The target was alkaline phosphatase from Bacillus, possibly a single domain of it.

Target sequence: MANLIRKLRHPKEPQNLSFTATSDSISVKWDAVEGATSYNVYRGADKRLDKNVTDTSYVATGMNPDTKLTINVTAVNEAGESPMSEIVTQTEPASTGE

Starting antibody Fv sequence: VH: QVQLQESGPGLVKPSETLSLTCTVSGFSSTNGAVHWVRQAPGKGLEWLGVINSHGDTIYNTPFTSRLTISVDTSKNQFSLKLSSVTAADTAVYYCARPDPTAGYHWGQGTLVTVSS VL: EIVLTQSPDFQSVTPKEKVTITCRASQSVSAYLHWYQQKPDQSPKLLIKVVSILLSGIPSRFSGSGSGTDFTLTINSLEAEDAATYYCQQTYELPWTFGQGTKLEIK

A model of the two together, with the target as the first chain:
């Protein structure tokens, strides 16, 4: 009974979101969610679906320096999709002139 | 694209068994659970039960003695049997399946009328 | 089981007006709350998943908000084609439960 109920419930939201950045990219990672088969990654303040990934990481490239980007991640299993976990990221500043 | 199609007889006599099939077709994983939901004419939506690809089931409490949901994974077919039907079981019956990005896919529904 | 209560049960509205429909859960459903539109003789159509995520192809005039027990569906400028019955659904636990529905009419 308990195992069946767990297999038929939505996954929990991803935890421990973190990011690293360059001046033109953002790399986000999170802890694996038990039972998740994939993750949805939503980009921007309007939370537009960008990618469904099977890894626990996501990379955004081609960004301007010193630019904020909101990322939301959900876990997905055969029962459905978790609530969002949000992280606000920011690219590094451009190098100043020498 | 994933599609779900319910099928079965439109008319069932009282005390008999209502039997329906949900066929899942199109490009997608075959591992998603399938839910059955019904809607009596002019009424709201009522969840009946769920089955996963391994045949594990959970039934809504009012139906545990009358409802059987089963799966034939080789055909992507899901079946519903509801025994001892009465006029109260007249409804449109839907099957629905979670999708990783589109939320839930619903079939178009099939009306079953229980009448003498 | 978790009871979802919608308000109002029905509303007659003029095009271009803002419409707000509420869904109150008898206990917390966290963010496992979804909104459907259903037109006569059609299956329910998912508009918004997980409180506030619009499905592809759904007009931006639809939005959702809330958490826990109190949730809102908003139509920011009603169009004639929005006349339908709207349902909230929780998937926090089994059995899935649905609100009783809110019927919107154009008048």

All structures and binding outcomes described here were predicted by computation, and none was measured.

The first step, H:Y104S, was predicted to be damaging (H: and L: mark the antibody's heavy and light chains, target residues have no prefix, and each chain is numbered sequentially). In CDR-H3, H:Tyr104 only grazed His10 and Ala79, yet with serine the complex could not be modelled reliably. Such light contacts did not explain the loss, though the ring may have helped support the loop.

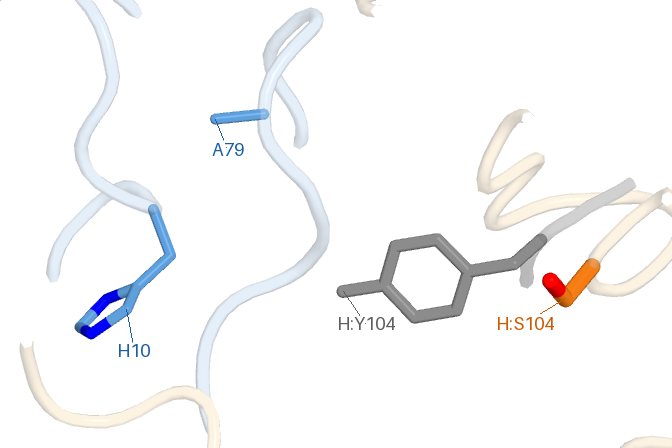
H:Y104S beside His10 and Ala79, with the old side chain in gray, the new one in orange and target residues in blue. Dashes in these pictures mark polar contacts in a single prediction; the text counts only contacts that most of the models share.

The framework replacement L:K49G was also predicted to be damaging. L:Lys49 had formed a hydrogen bond to Tyr42 and lain against Glu81 in a salt bridge. Glycine had no side chain to supply either interaction, which probably explained why no dependable binding pose emerged.

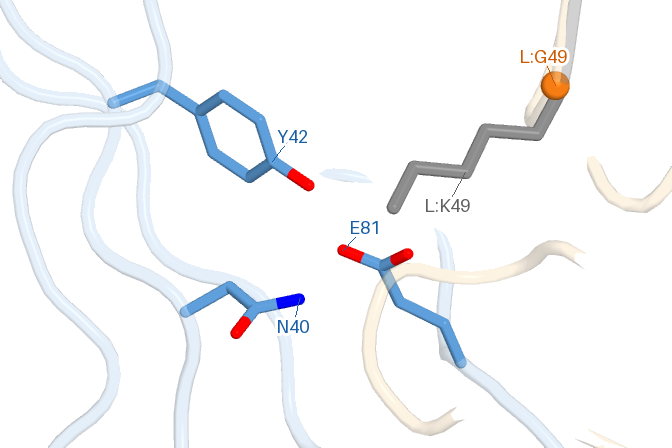
L:K49G overlaid on the parent's pose, near Asn40, Tyr42 and Glu81.

Back in CDR-H3, H:P98G was predicted to be tolerated, but with no gain it was not kept. The proline had rested on Glu78 and Ala79, whereas glycine made no lasting contact. New packing elsewhere, of L:Tyr32 on Ser82 and L:Tyr92 on His10, may have made up the difference.

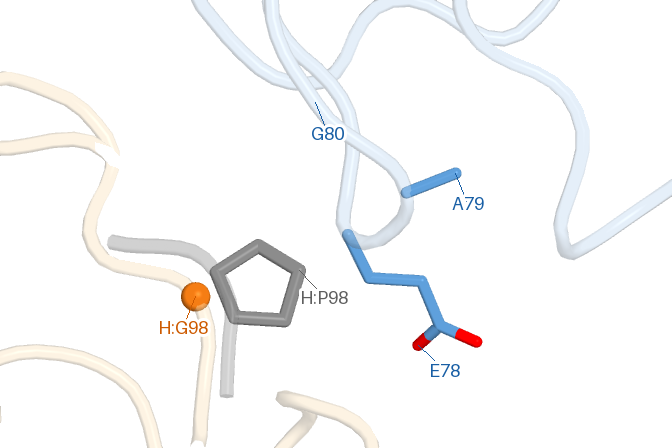
H:P98G with target residues Glu78, Ala79 and Gly80.

Next came L:K49Y, predicted to be damaging. Tyrosine offered bulk and a hydroxyl, but no positive charge to pair with Glu81, and the antibody's placement became uncertain. Together with the glycine result, this suggested that the site called for lysine's charge and flexible reach.

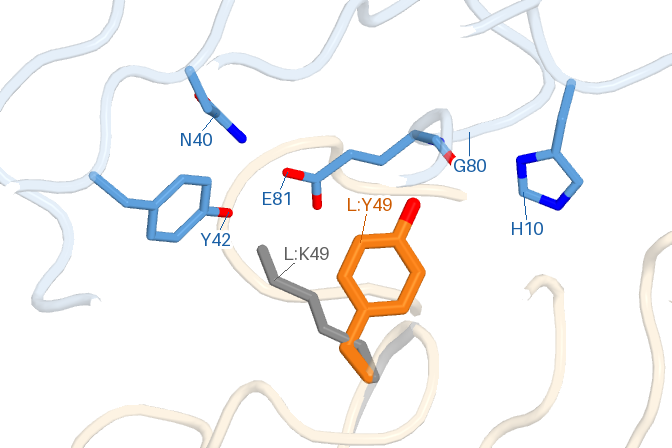
L:K49Y overlaid on the parent's pose, with Asn40, Tyr42 and Glu81 among the target residues shown.

The CDR-H1 replacement H:N31K was predicted to be neutral, and the parent sequence stayed as it was. Asparagine and lysine both merely brushed Glu78. Placing a positive charge near an acidic residue was not enough to produce a salt bridge.

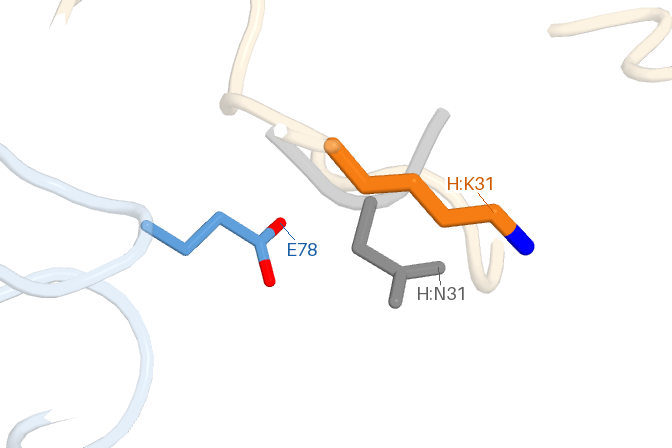
H:N31K next to the target's Glu78.

In CDR-H2, H:V50F was predicted to be tolerated, without an advantage that would carry it forward. Phenylalanine packed against Leu8 as valine had, while H:Pro98 lost its contact with Ala79. Either hydrophobic side chain seemed to suit this helical leucine, and the extra bulk brought no net benefit.

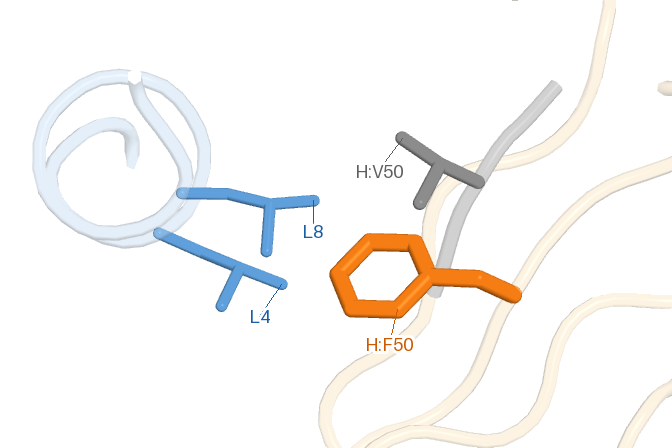
H:V50F beside the target's Leu4 and Leu8.

For H:Y104H, the predicted effect was damaging. Histidine kept an aromatic ring where tyrosine had skimmed His10 and Ala79, but it gave no reliable complex. The contacts again offered little explanation. Since serine had also fared poorly, the position may have needed tyrosine's larger, more hydrophobic ring.

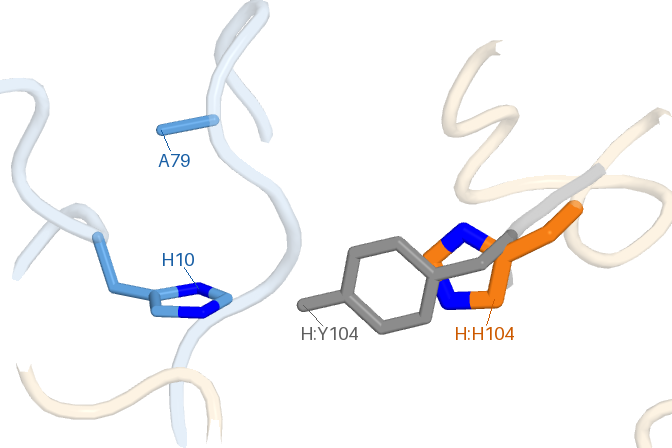
H:Y104H with target residues His10 and Ala79.

The following step, H:G32H in CDR-H1, was predicted to be damaging. The glycine had made only glancing contact with Glu78, and the histidine variant had no well-defined position on the target. Glycine can fit tight spaces and adopt unusual backbone angles, so crowding or loop strain was a plausible cause.

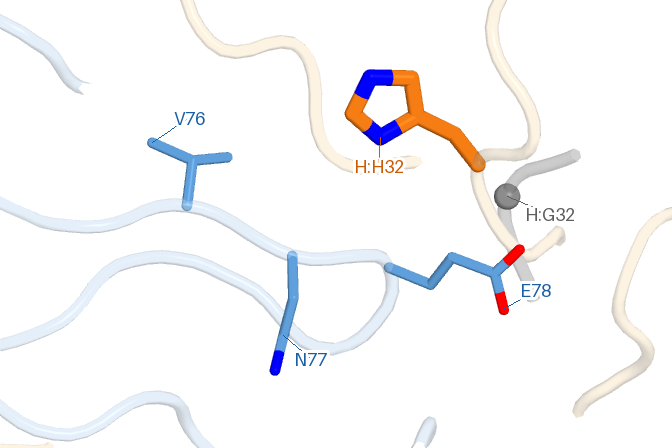
H:G32H near the target's Val76, Asn77 and Glu78.

H:P100S, in CDR-H3, was predicted to be damaging as well. H:Pro100 had hydrogen-bonded to Asn40 through its backbone. Serine could in principle do the same, but no trustworthy pose was found. Proline's rigid ring may have held the backbone in the shape needed to meet the target.

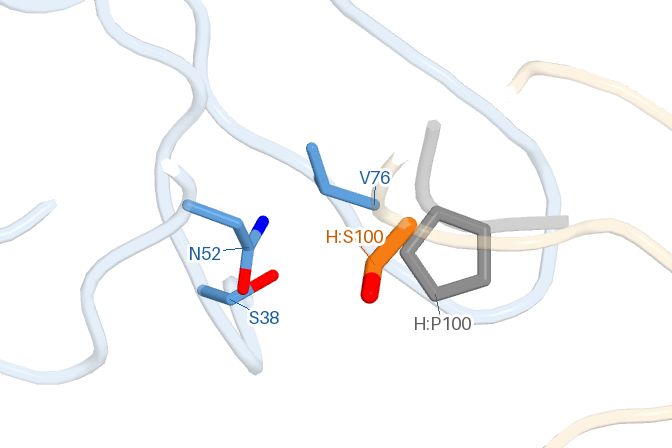
H:P100S with target residues Ser38, Asn52 and Val76.

At the same position, H:P100L was likewise predicted to be damaging. The binding arrangement was again unresolved, leaving the fate of the Asn40 bond unknown. With neither a small polar residue nor a larger hydrophobic one standing in for proline, backbone shape looked the likelier requirement.

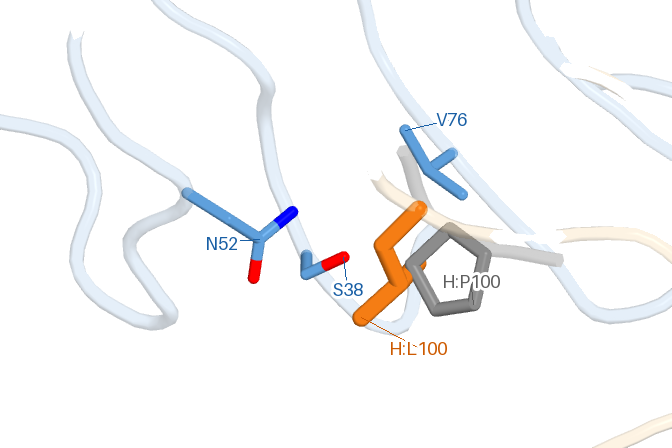
H:P100L beside the target's Ser38, Asn52 and Val76.

The CDR-L3 replacement L:L94Y was predicted to be strongly advantageous, and this variant became the parent sequence. Leucine had scarcely reached the target's Leu8. Tyrosine packed against it and formed a hydrogen bond to its backbone. Elsewhere, H:Asn52 gained contact with Leu8, while H:Pro98 lost its packing on Ala79. The gain probably came from tyrosine's dual character, with a ring to cover a hydrophobic side chain and a hydroxyl to engage the polar main chain.

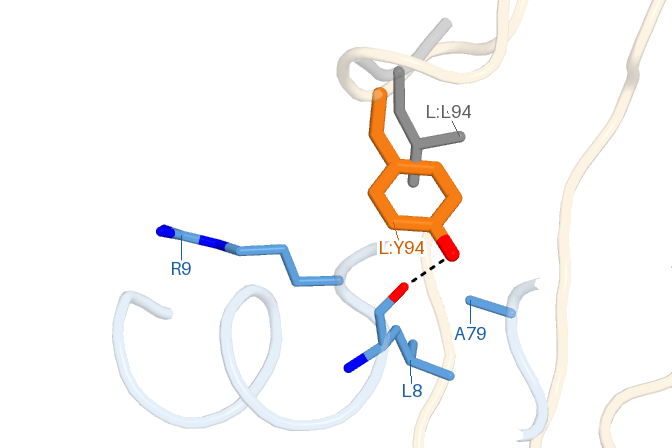
L:L94Y with target residues Leu8, Arg9 and Ala79.

Against this new parent sequence, L:Y32N in CDR-L1 was predicted to be severely damaging. L:Tyr32 had lain against His10 and Pro83, with hydrogen bonds to His10 and the backbone of Pro11. With asparagine, the complex could no longer be modelled with confidence. Its short polar side chain probably could neither cover the same surface nor reach the same partners.

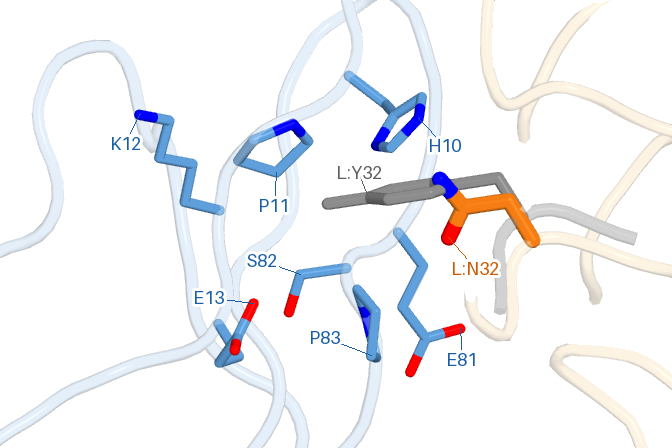
L:Y32N among target residues including His10, Pro11 and Pro83.

H:P100I was predicted to be damaging. The backbone bond to Asn40 survived, and isoleucine added packing on Asn52. However, the contacts around His10 shifted: L:Tyr32 and the backbone of L:Tyr92 lost their hydrogen bonds to it, while L:Thr91 gained a hydrogen bond and packing there. As with serine and leucine, removing proline may have altered the loop's shape, here with effects that reached the light chain.

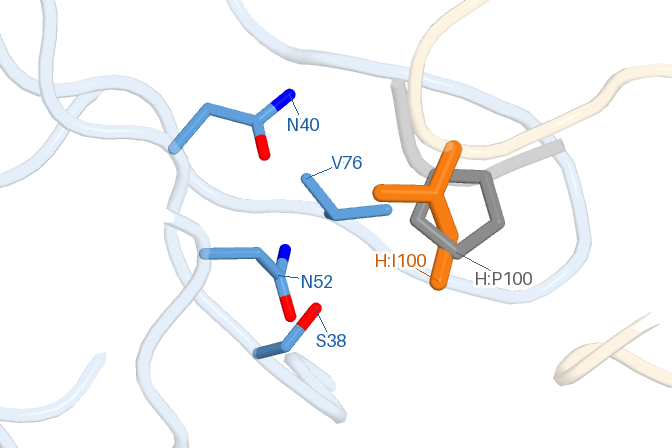
H:P100I near the target's Ser38, Asn40, Asn52 and Val76.

The next step, L:Y32L, was predicted to be advantageous and joined L:L94Y in the parent sequence. Leucine gave up tyrosine's hydrogen bonds but kept the packing on His10 and Pro83. It also picked up Ser82, with which L:V50 lost contact. Read alongside the asparagine result, this suggested that a close hydrophobic fit between these target loops mattered more than hydrogen bonding.

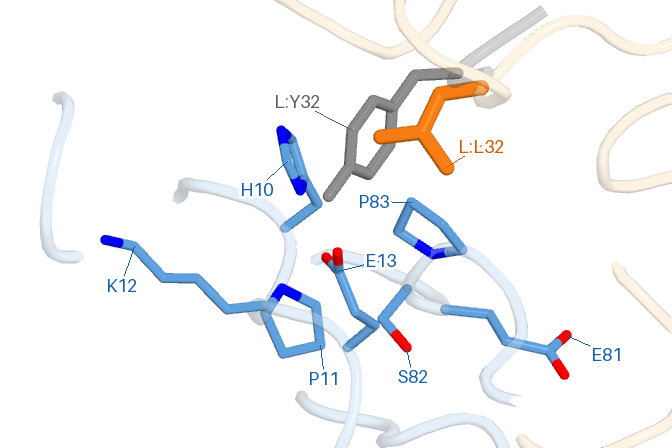
L:Y32L among target residues including His10, Pro11, Ser82 and Pro83.

In CDR-H3, H:P98F was predicted to be highly advantageous, and it too was kept. By this stage the proline only grazed Glu78. Phenylalanine spread across Val76, Ala79, Gly80 and Glu81, and H:Pro100 gained packing on Val76. Small residues such as alanine and glycine leave a loop's backbone accessible to a flat ring. The neutral glycine result on the earlier parent fitted the idea that proline had contributed little here and left useful surface uncovered.

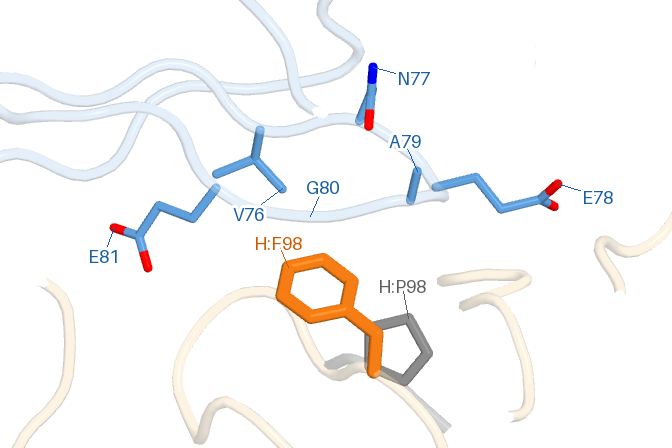
H:P98F alongside the target stretch from Val76 to Glu81.

The CDR-H2 replacement H:I58L was predicted to be tolerated, with no real change, and was not adopted. Isoleucine had packed against Leu4, Ile5 and Leu8, whereas leucine only brushed Met1 and Leu8. H:Val50 gained packing on Leu8, which may have compensated.

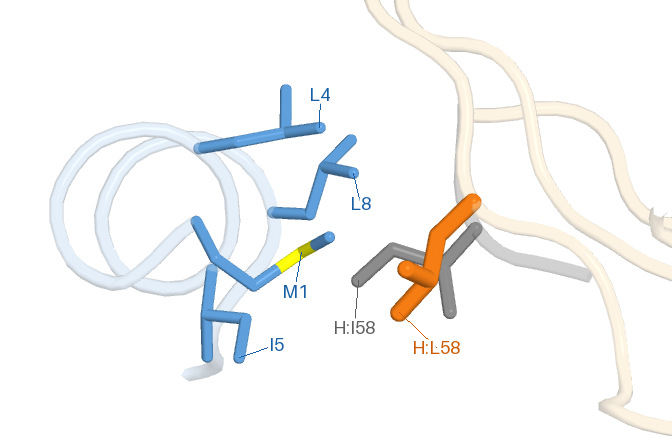
H:I58L with target residues Met1, Leu4, Ile5 and Leu8.

The best design overall combined L:L94Y, L:Y32L and H:P98F. It had a confidently modelled interface and was predicted to be far better than the starting antibody.

Final sequence: VH: QVQLQESGPGLVKPSETLSLTCTVSGFSSTNGAVHWVRQAPGKGLEWLGVINSHGDTIYNTPFTSRLTISVDTSKNQFSLKLSSVTAADTAVYYCARFDPTAGYHWGQGTLVTVSS VL: EIVLTQSPDFQSVTPKEKVTITCRASQSVSALLHWYQQKPDQSPKLLIKVVSILLSGIPSRFSGSGSGTDFTLTINSLEAEDAATYYCQQTYEYPWTFGQGTKLEIK

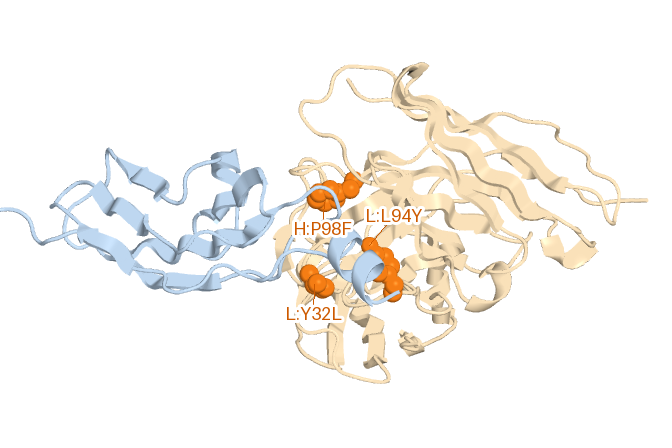
The whole final complex, with the target in pale blue, the antibody in pale orange and side chains that differ from the start as orange spheres.

For this target, the predictions favored well-fitted hydrophobic packing supported by specific polar contacts. They preferred a broad aromatic ring at H:98 to cover the stretch from Val76 to Glu81, tyrosine at L:94 to engage both the side chain and backbone of Leu8, and leucine at L:32 against His10, Ser82 and Pro83. They also favored keeping the positive charge of L:Lys49 near Glu81 and Tyr42, and the rigid H:Pro100 beside Asn40. Facing the target's helix, H:50 and H:58 each accepted another hydrophobic residue without gaining from it.

The predictions argued against a short polar residue at L:32, an uncharged one at L:49, and replacing H:Pro100. They also favored leaving H:Gly32 and H:Tyr104 alone, since both were sensitive to replacement even though they hardly touched the target.